Substitution trials on a minibinder against a STAS/SEC14 domain-containing protein

The target is a STAS/SEC14 domain-containing protein from Hymenobacter.

Target sequence: MTIISPSASEKHAFCQVEYDARNHWLRATWQGFVNPQQALQSIVSHLDLLSSPIAPLFLNDNSRVLNPWFDSLTWLRYVWESTNTPPPPCVAHVMQPGASANVGDLDTGWTSNAGTDLQLFESVCEAEEWLHTCQHGLR

Starting binder sequence: SEYFRIIDELYEELYELLDQLDEEEEEKFFKAREEFMKEYEEEVKKVGGDEKKRRKVYIKFAKKLVEAAKRYLKEQEEREAQ

Predicted structure:
């Protein structure tokens, strides 16, 4: 068993949402032991960007999340629904380390009728590669 | 809701404890976290899709984190008192 200790910066809980101008997608980065109130506050503080139709691709990066069951996708869906914003056609979700392969919790309410292709990845690299293929397919 | 309040309080306490650990005890804490993650995954698999039971398993995991941080802080304080 490999023991990995996160750095001091990796221990702090936060969420950052930004537009990745090089790749032309939105990126949400979650880190630490994310609690519900922190998650809600982070989403509210980024509402303008999350409700903007600026990019059709979304990278939801949970690779540095330290608590297992955290459903950032449910909160993002709530934002898009409450702002009457169409969800992105392609959403790449990078799973937290040690996450259950039980995709049912993450797929609930997303994969049918929304017009969104949601894919799960174990690494950011794989997620970004897939988003590039999705991007070319939208042309 | 009561579930969100419990989790908020546990993680707030956890961060207060983690901020007090030196590098040695912090490393022990994160080793323990890896084992708790494995236990969590095994338990949640047994529970299946029952949301109420899944939330109880998650609360148990969060409590184990706080308990471990308290234990390692106590060990650190005892070492420093020597």
């Amino acid at each position: 068993m490999t023991i990995i200790s996160p750095s001091a910066s990796e221990k702090h809980a936060f969420c950052q949402v930004e537009y990745d101008a090089r790749n032309h997608w939105l990126r949400a980065t979650w880190q630490g032991f994310v609690n519900p109130q922190q998650a809600l506050q982070s989403i509210v503080s980024h509402l303008d960007l999350l409700s903007s139709p600026i990019a059709p691709l979304f990278l939801n990066d949970n690779s540095r999340v330290l608590n297992p069951w955290f459903d950032s996708l449910t909160w993002l869906r709530y934002v898009w629904e409450s702002t009457n914003t169409p969800p992105p056609p392609c959403v790449a979700h990078v799973m937290q380390p040690g996450a259950s392969a039980n995709v049912g919790d993450l797929d609930t309410g997303w994969t049918s009728n929304a017009g969104t292709d949601l894919q799960l990845f174990e690494s950011v690299c794989e997620a970004e590669e897939w988003l590039h293929t999705c991007q070319h397919g939208l042309r | 809701s009561e579930y969100f309040r419990i989790i908020d309080e546990l993680y707030e306490e956890l961060y207060e404890l983690l901020d007090q650990l030196d590098e040695e005890e912090e490393e022990k804490f994160f080793k323990a976290r890896e084992e708790f993650m494995k236990e969590y995954e095994e338990e949640v698999k047994k529970v299946g899709g029952d949301e109420k039971k899944r939330r109880k398993v998650y609360i148990k995991f969060a409590k184990k984190l706080v308990e471990a941080a308290k234990r390692y802080l106590k060990e650190q304080e005892e070492r420093e008192a020597q």

Every structure and effect reported here comes from computational prediction, not measurement.

1. F30Y, in helix 2 of the starting binder, is predicted to strengthen binding. The phenylalanine touches target P6, K11, F33 and L66, whereas the tyrosine keeps only F33 and L66. Binder E26 loses its salt bridge to target K11, and binder D19 comes against target H12. The hydroxyl shows no hydrogen bond to the target, so the benefit may be indirect. This variant becomes the parent, the best design so far, on which substitutions are made.

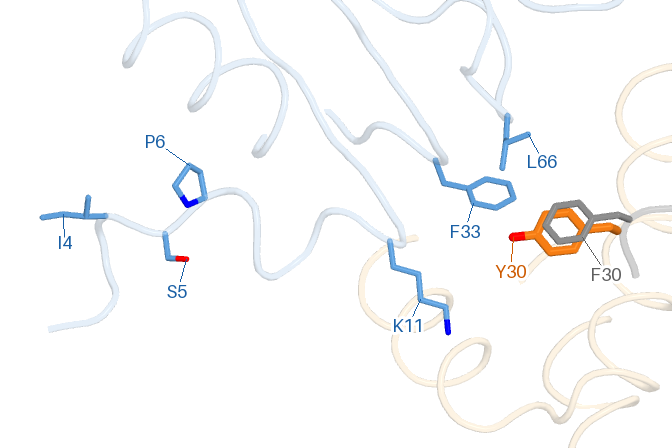
F30Y near target P6, K11, F33 and L66, with the old side chain gray, the new one orange and target residues blue. Each close-up shows one of several predicted models, with close polar atoms joined by dashes; a bond that most other predictions lack is treated as absent in the text.

2. Y15D is predicted to weaken binding sharply. In the parent, this helix 1 tyrosine lies against target H12 and F33 and hydrogen bonds to N35 and the F33 backbone. With aspartate, the binder cannot be placed reliably. A short, charged side chain probably cannot cover the surface that the ring does.

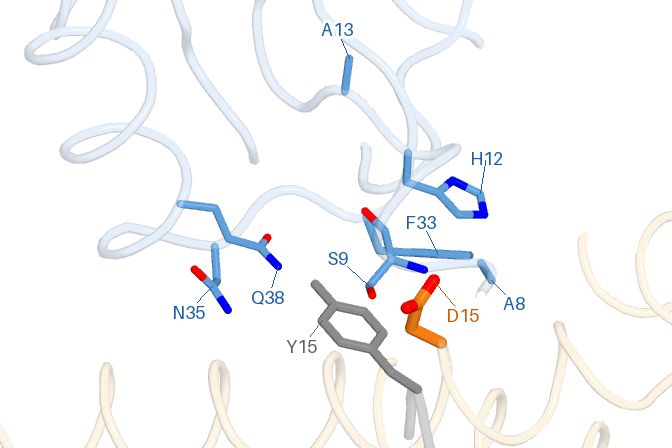
Y15D with target H12, F33, N35 and Q38.

3. Y3Q gives a predicted loss. Neither residue at this helix 1 position makes lasting contact with the target. Elsewhere, binder Y15 gains hydrogen bonds to the backbone of target K11 and A13, and binder D19 stops resting on target H12. These changes do not clearly explain the result.

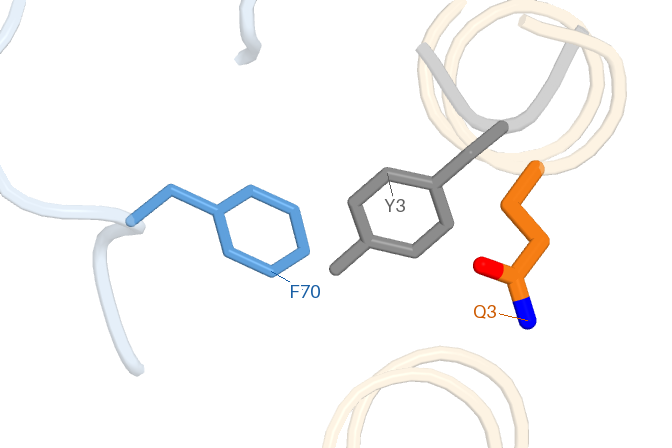
Y3Q with target F70.

4. D19T+Y40M+E41T is predicted to be strongly deleterious. In the parent, D19 on helix 1 hydrogen bonds to target H12, while on helix 2 Y40 covers target P68 and E41 hydrogen bonds to target S100. The variant has no dependable binding geometry, and the loss cannot be assigned to any one substitution.

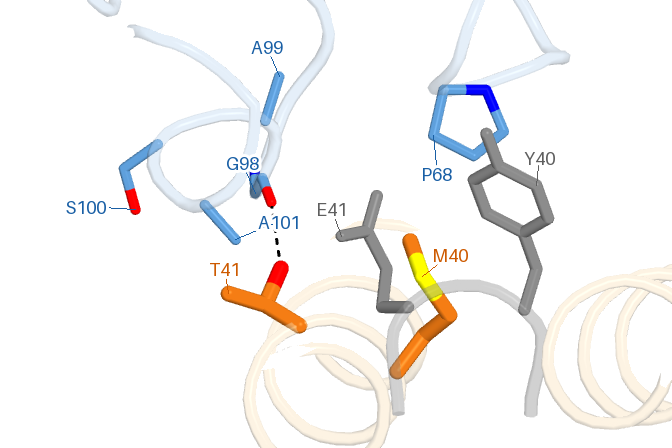
Y40M and E41T with target P68, G98 and S100.

5. With R33M, predicted binding is much weaker. Binder R33, on helix 2, lies along target F33 and L66 and hydrogen bonds to the L66 backbone. The modelled complex becomes uncertain with methionine, which offers a long nonpolar chain but no donor. This suggests that the arginine's polar tip matters.

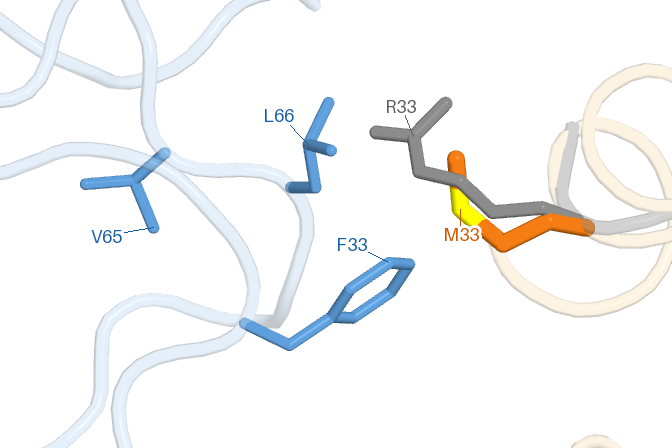
R33M laid onto the parent's pose, beside target F33, V65 and L66.

6. Y15M+M37V+E80L brings a large predicted loss. Methionine cannot reproduce the hydrogen bonds from binder Y15 to target F33 and N35. Valine is shorter and less suited to a helix than binder M37, which reaches target P68 from helix 2. Binder E80, on helix 3, has no regular partner on the target. No trustworthy pose emerges, and the individual effects remain unresolved.

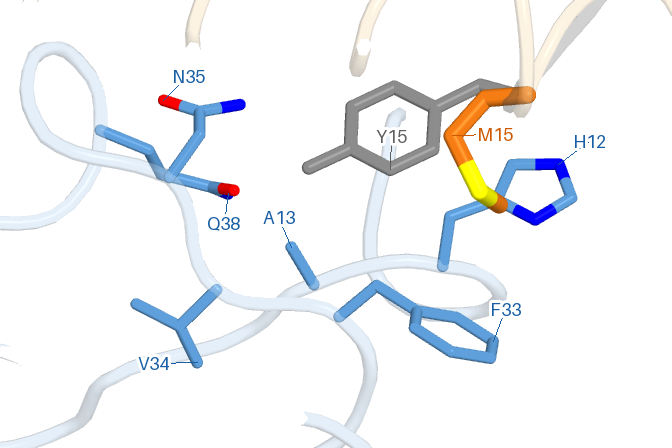
Y15M superimposed on the parent's pose, near target H12, F33 and N35.

7. F4I+K45H+L65I is predicted to diminish binding greatly. In the parent, F4 on helix 1 touches target P36 and W75, L65 on helix 3 touches target F33, and K45 on helix 2 makes no consistent contact. The variant's placement is unreliable. Beta-branched isoleucines could disturb the helices or their packing, but no substitution is tested alone.

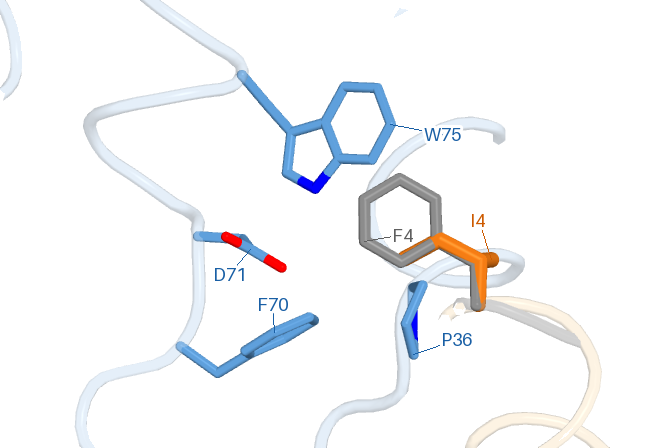
F4I overlaid on the parent's pose, with target P36, F70 and W75.

8. Y15L leaves predicted binding far weaker. Leucine touches target K11 and H12 but gives up the tyrosine's contact with target F33 and its hydrogen bonds to F33 and N35. The binder shifts, bringing its L18 and E26 to target K11. Nonpolar character alone seems insufficient at position 15 if the side chain does not reach target F33.

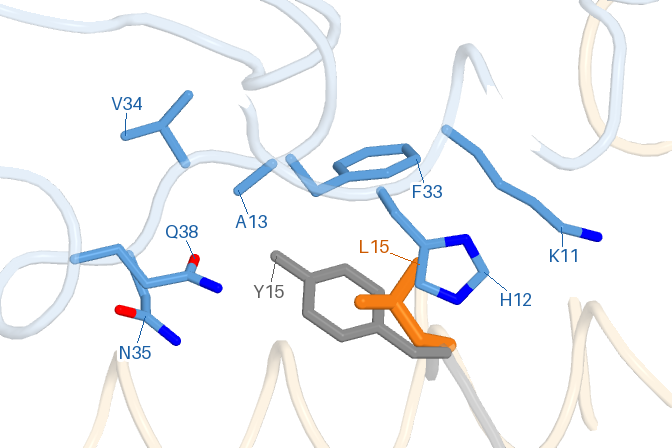
Y15L among target K11, H12, F33 and N35.

9. E41K is predicted to weaken binding severely. It removes the glutamate that hydrogen bonds to target S100, and no well-defined complex results. Lysine is longer, positive and unable to accept a hydrogen bond, any of which might suit this target loop poorly. The parent still carries only F30Y.

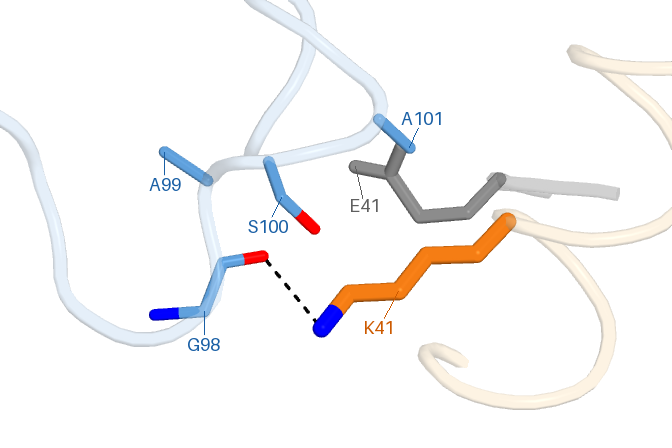
E41K beside target G98, A99, S100 and A101.

10. Y11S+E41N+Y58Q is predicted to boost binding. On helix 1, Y11 contacts target F33, N35 and N67, while serine retains only F33. Position 41 trades its hydrogen bond to target S100 for one to the G98 backbone. On helix 3, Y58 hydrogen bonds to target N67 and touches P68, whereas glutamine rests against target W69. The pose moves: binder F4 leaves target P36 and W75, and binder I7, Y15 and F29 meet target F33, F14 and L66, respectively. Removing bulky rings may let the helices settle differently, although the credit belongs to the whole set. This variant becomes the parent.

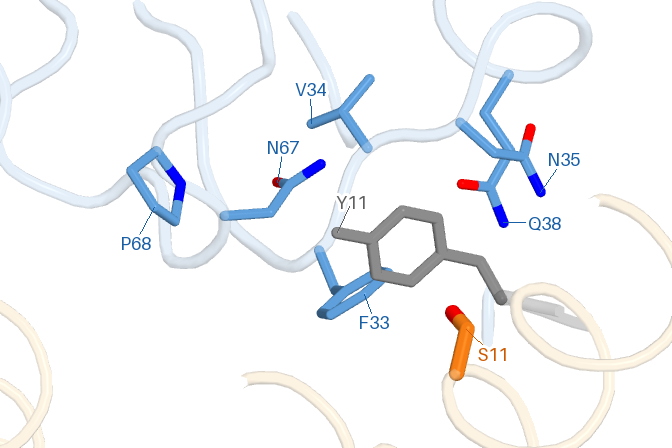
Y11S with target F33, N35 and N67.

11. For D8N+D19S+Q58L, the predicted loss is large. Position 8, on helix 1, exchanges a hydrogen bond to target N35 for contact with P36. Binder S19 lacks the aspartate's salt bridge to target K11 and hydrogen bond to H12, while binder L58 touches target P68 as well as W69. The binder moves, and its I7 and S11 leave target F33 as its L18 and F29 arrive there. The new nonpolar contacts apparently do not compensate, but the responsible substitution is unknown.

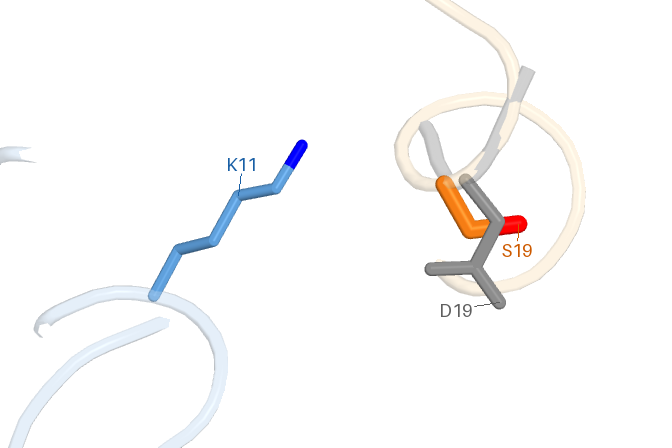
D19S near target K11, with the parent binder laid onto the new pose.

12. D19Q is predicted to be neutral. Glutamine drops the aspartate's interactions with target K11 and H12, and binder S11 takes over from Y15 in hydrogen bonding to the target F33 backbone. The contacts of binder D19 therefore look dispensable, and their removal alone is unlikely to explain trial 11. The parent keeps D19.

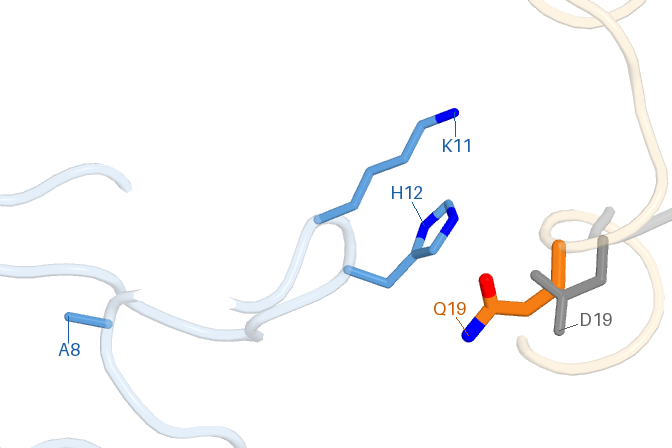
D19Q with target A8, K11 and H12.

13. F61V is predicted to be highly deleterious. The phenylalanine extends from helix 3 to target P68 and W69, and valine reaches neither. Binder M37 also loses contact with target G98. A broad ring pairs well with proline and tryptophan, and the small valine probably leaves a gap.

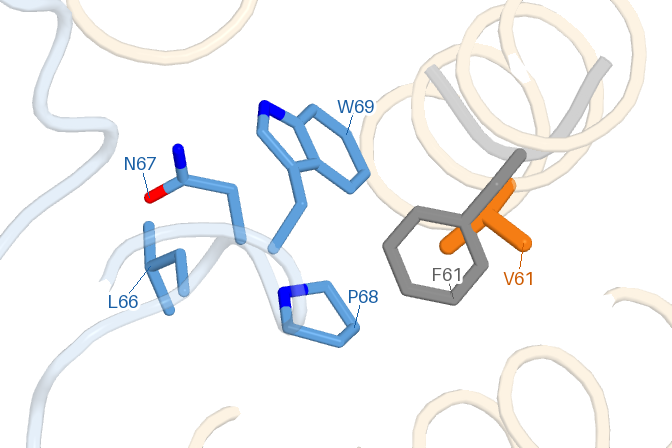
F61V facing target L66, N67, P68 and W69.

14. Predicted binding is weaker with Y15F+R33N+F61L. Binder F15 keeps target H12 and F14 but loses both packing and hydrogen bonding with target F33. In this parent, R33 hydrogen bonds to target Q96 and the backbone of V65, L66 and P97, whereas the shorter asparagine merely touches L66. Binder L61 still reaches target P68 and W69, and the pose shifts. Loss of the arginine network is a plausible cause given trial 5, though it is not isolated here.

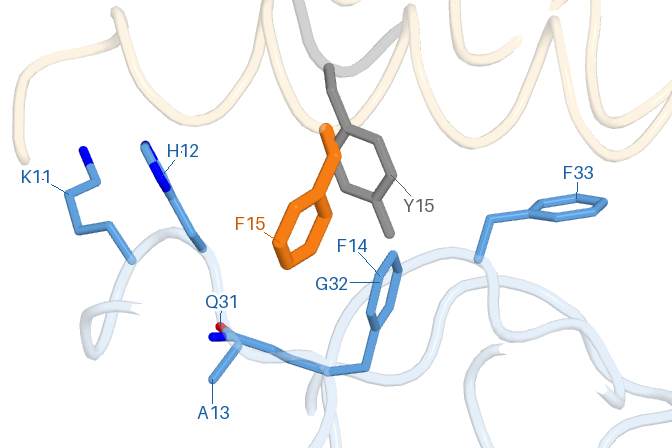
Y15F among target H12, F14, G32 and F33.

15. M37L is predicted to diminish binding. Both side chains touch target P68 and G98, and the backbone of binder Y15 gains a hydrogen bond to target H12. The contacts do not account for the loss, though unbranched methionine may fit better between the target loops. The parent remains that of trial 10.

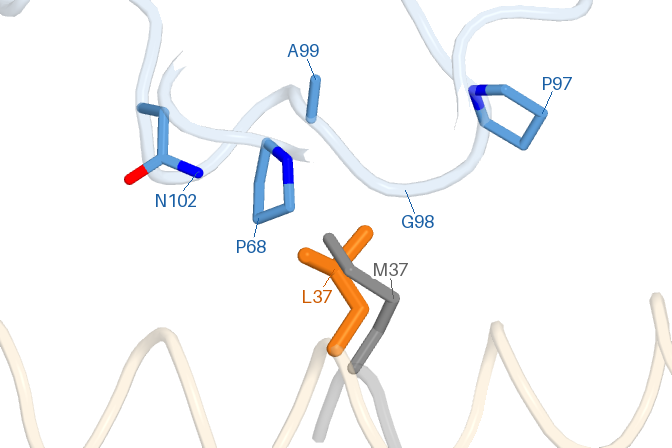
M37L with target P68, G98 and N102.

16. Y15M yields a predicted gain and is kept. Methionine retains the tyrosine's contacts with target F14 and F33 and adds G32, while giving up H12 and the hydrogen bond to the F33 backbone. Its flexible chain may follow this surface more closely, and it reaches target F33 where the leucine and phenylalanine variants do not. The same substitution is part of the large predicted loss in trial 6, so the accompanying substitutions or the earlier pose probably explain that difference.

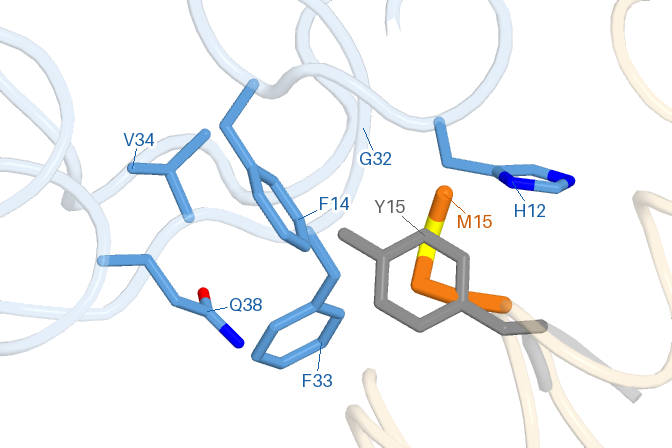
Y15M beside target H12, F14, G32 and F33.

The best design carries Y11S+Y15M+F30Y+E41N+Y58Q. Its predicted binding is much stronger than that of the starting binder, and its interface is modelled with confidence.

Final binder sequence: SEYFRIIDELSEELMELLDQLDEEEEEKFYKAREEFMKEYNEEVKKVGGDEKKRRKVQIKFAKKLVEAAKRYLKEQEEREAQ

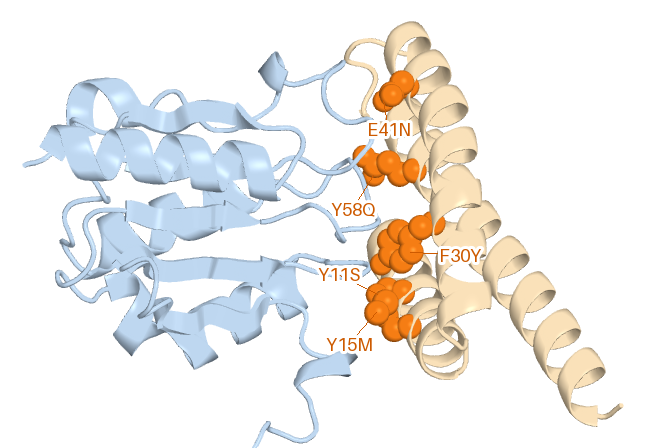
The whole final complex, with the target pale blue, the binder pale orange and side chains that differ from the start as orange spheres.

The predictions favor a binder that covers the target's loops with mostly nonpolar side chains. Binder I7, S11, L14, M15, A62 and L65 surround target F33, with flexible methionine preferred at position 15 in the final pose. Binder F29 and Y30 place rings against target L66. Binder Y40 and F61 cover target P68 and W69, and an unbranched methionine at binder position 37 spans target P68 and G98.

The favored polar contacts largely address the target's backbone. A long donor, arginine, at binder position 33 links target V65, L66 and P97, while the small, neutral binder residues S11 and N41 bond to target F33 and G98. S11, N41 and Q58 are supported only as a set, and the charge at binder position 19 appears optional.

The predictions disfavor replacing binder R33 with a nonpolar residue, shrinking F61 to valine, branching position 37 or changing Y3 to glutamine. At least in the earlier pose, they also argue against lysine at position 41 and aspartate or leucine at position 15.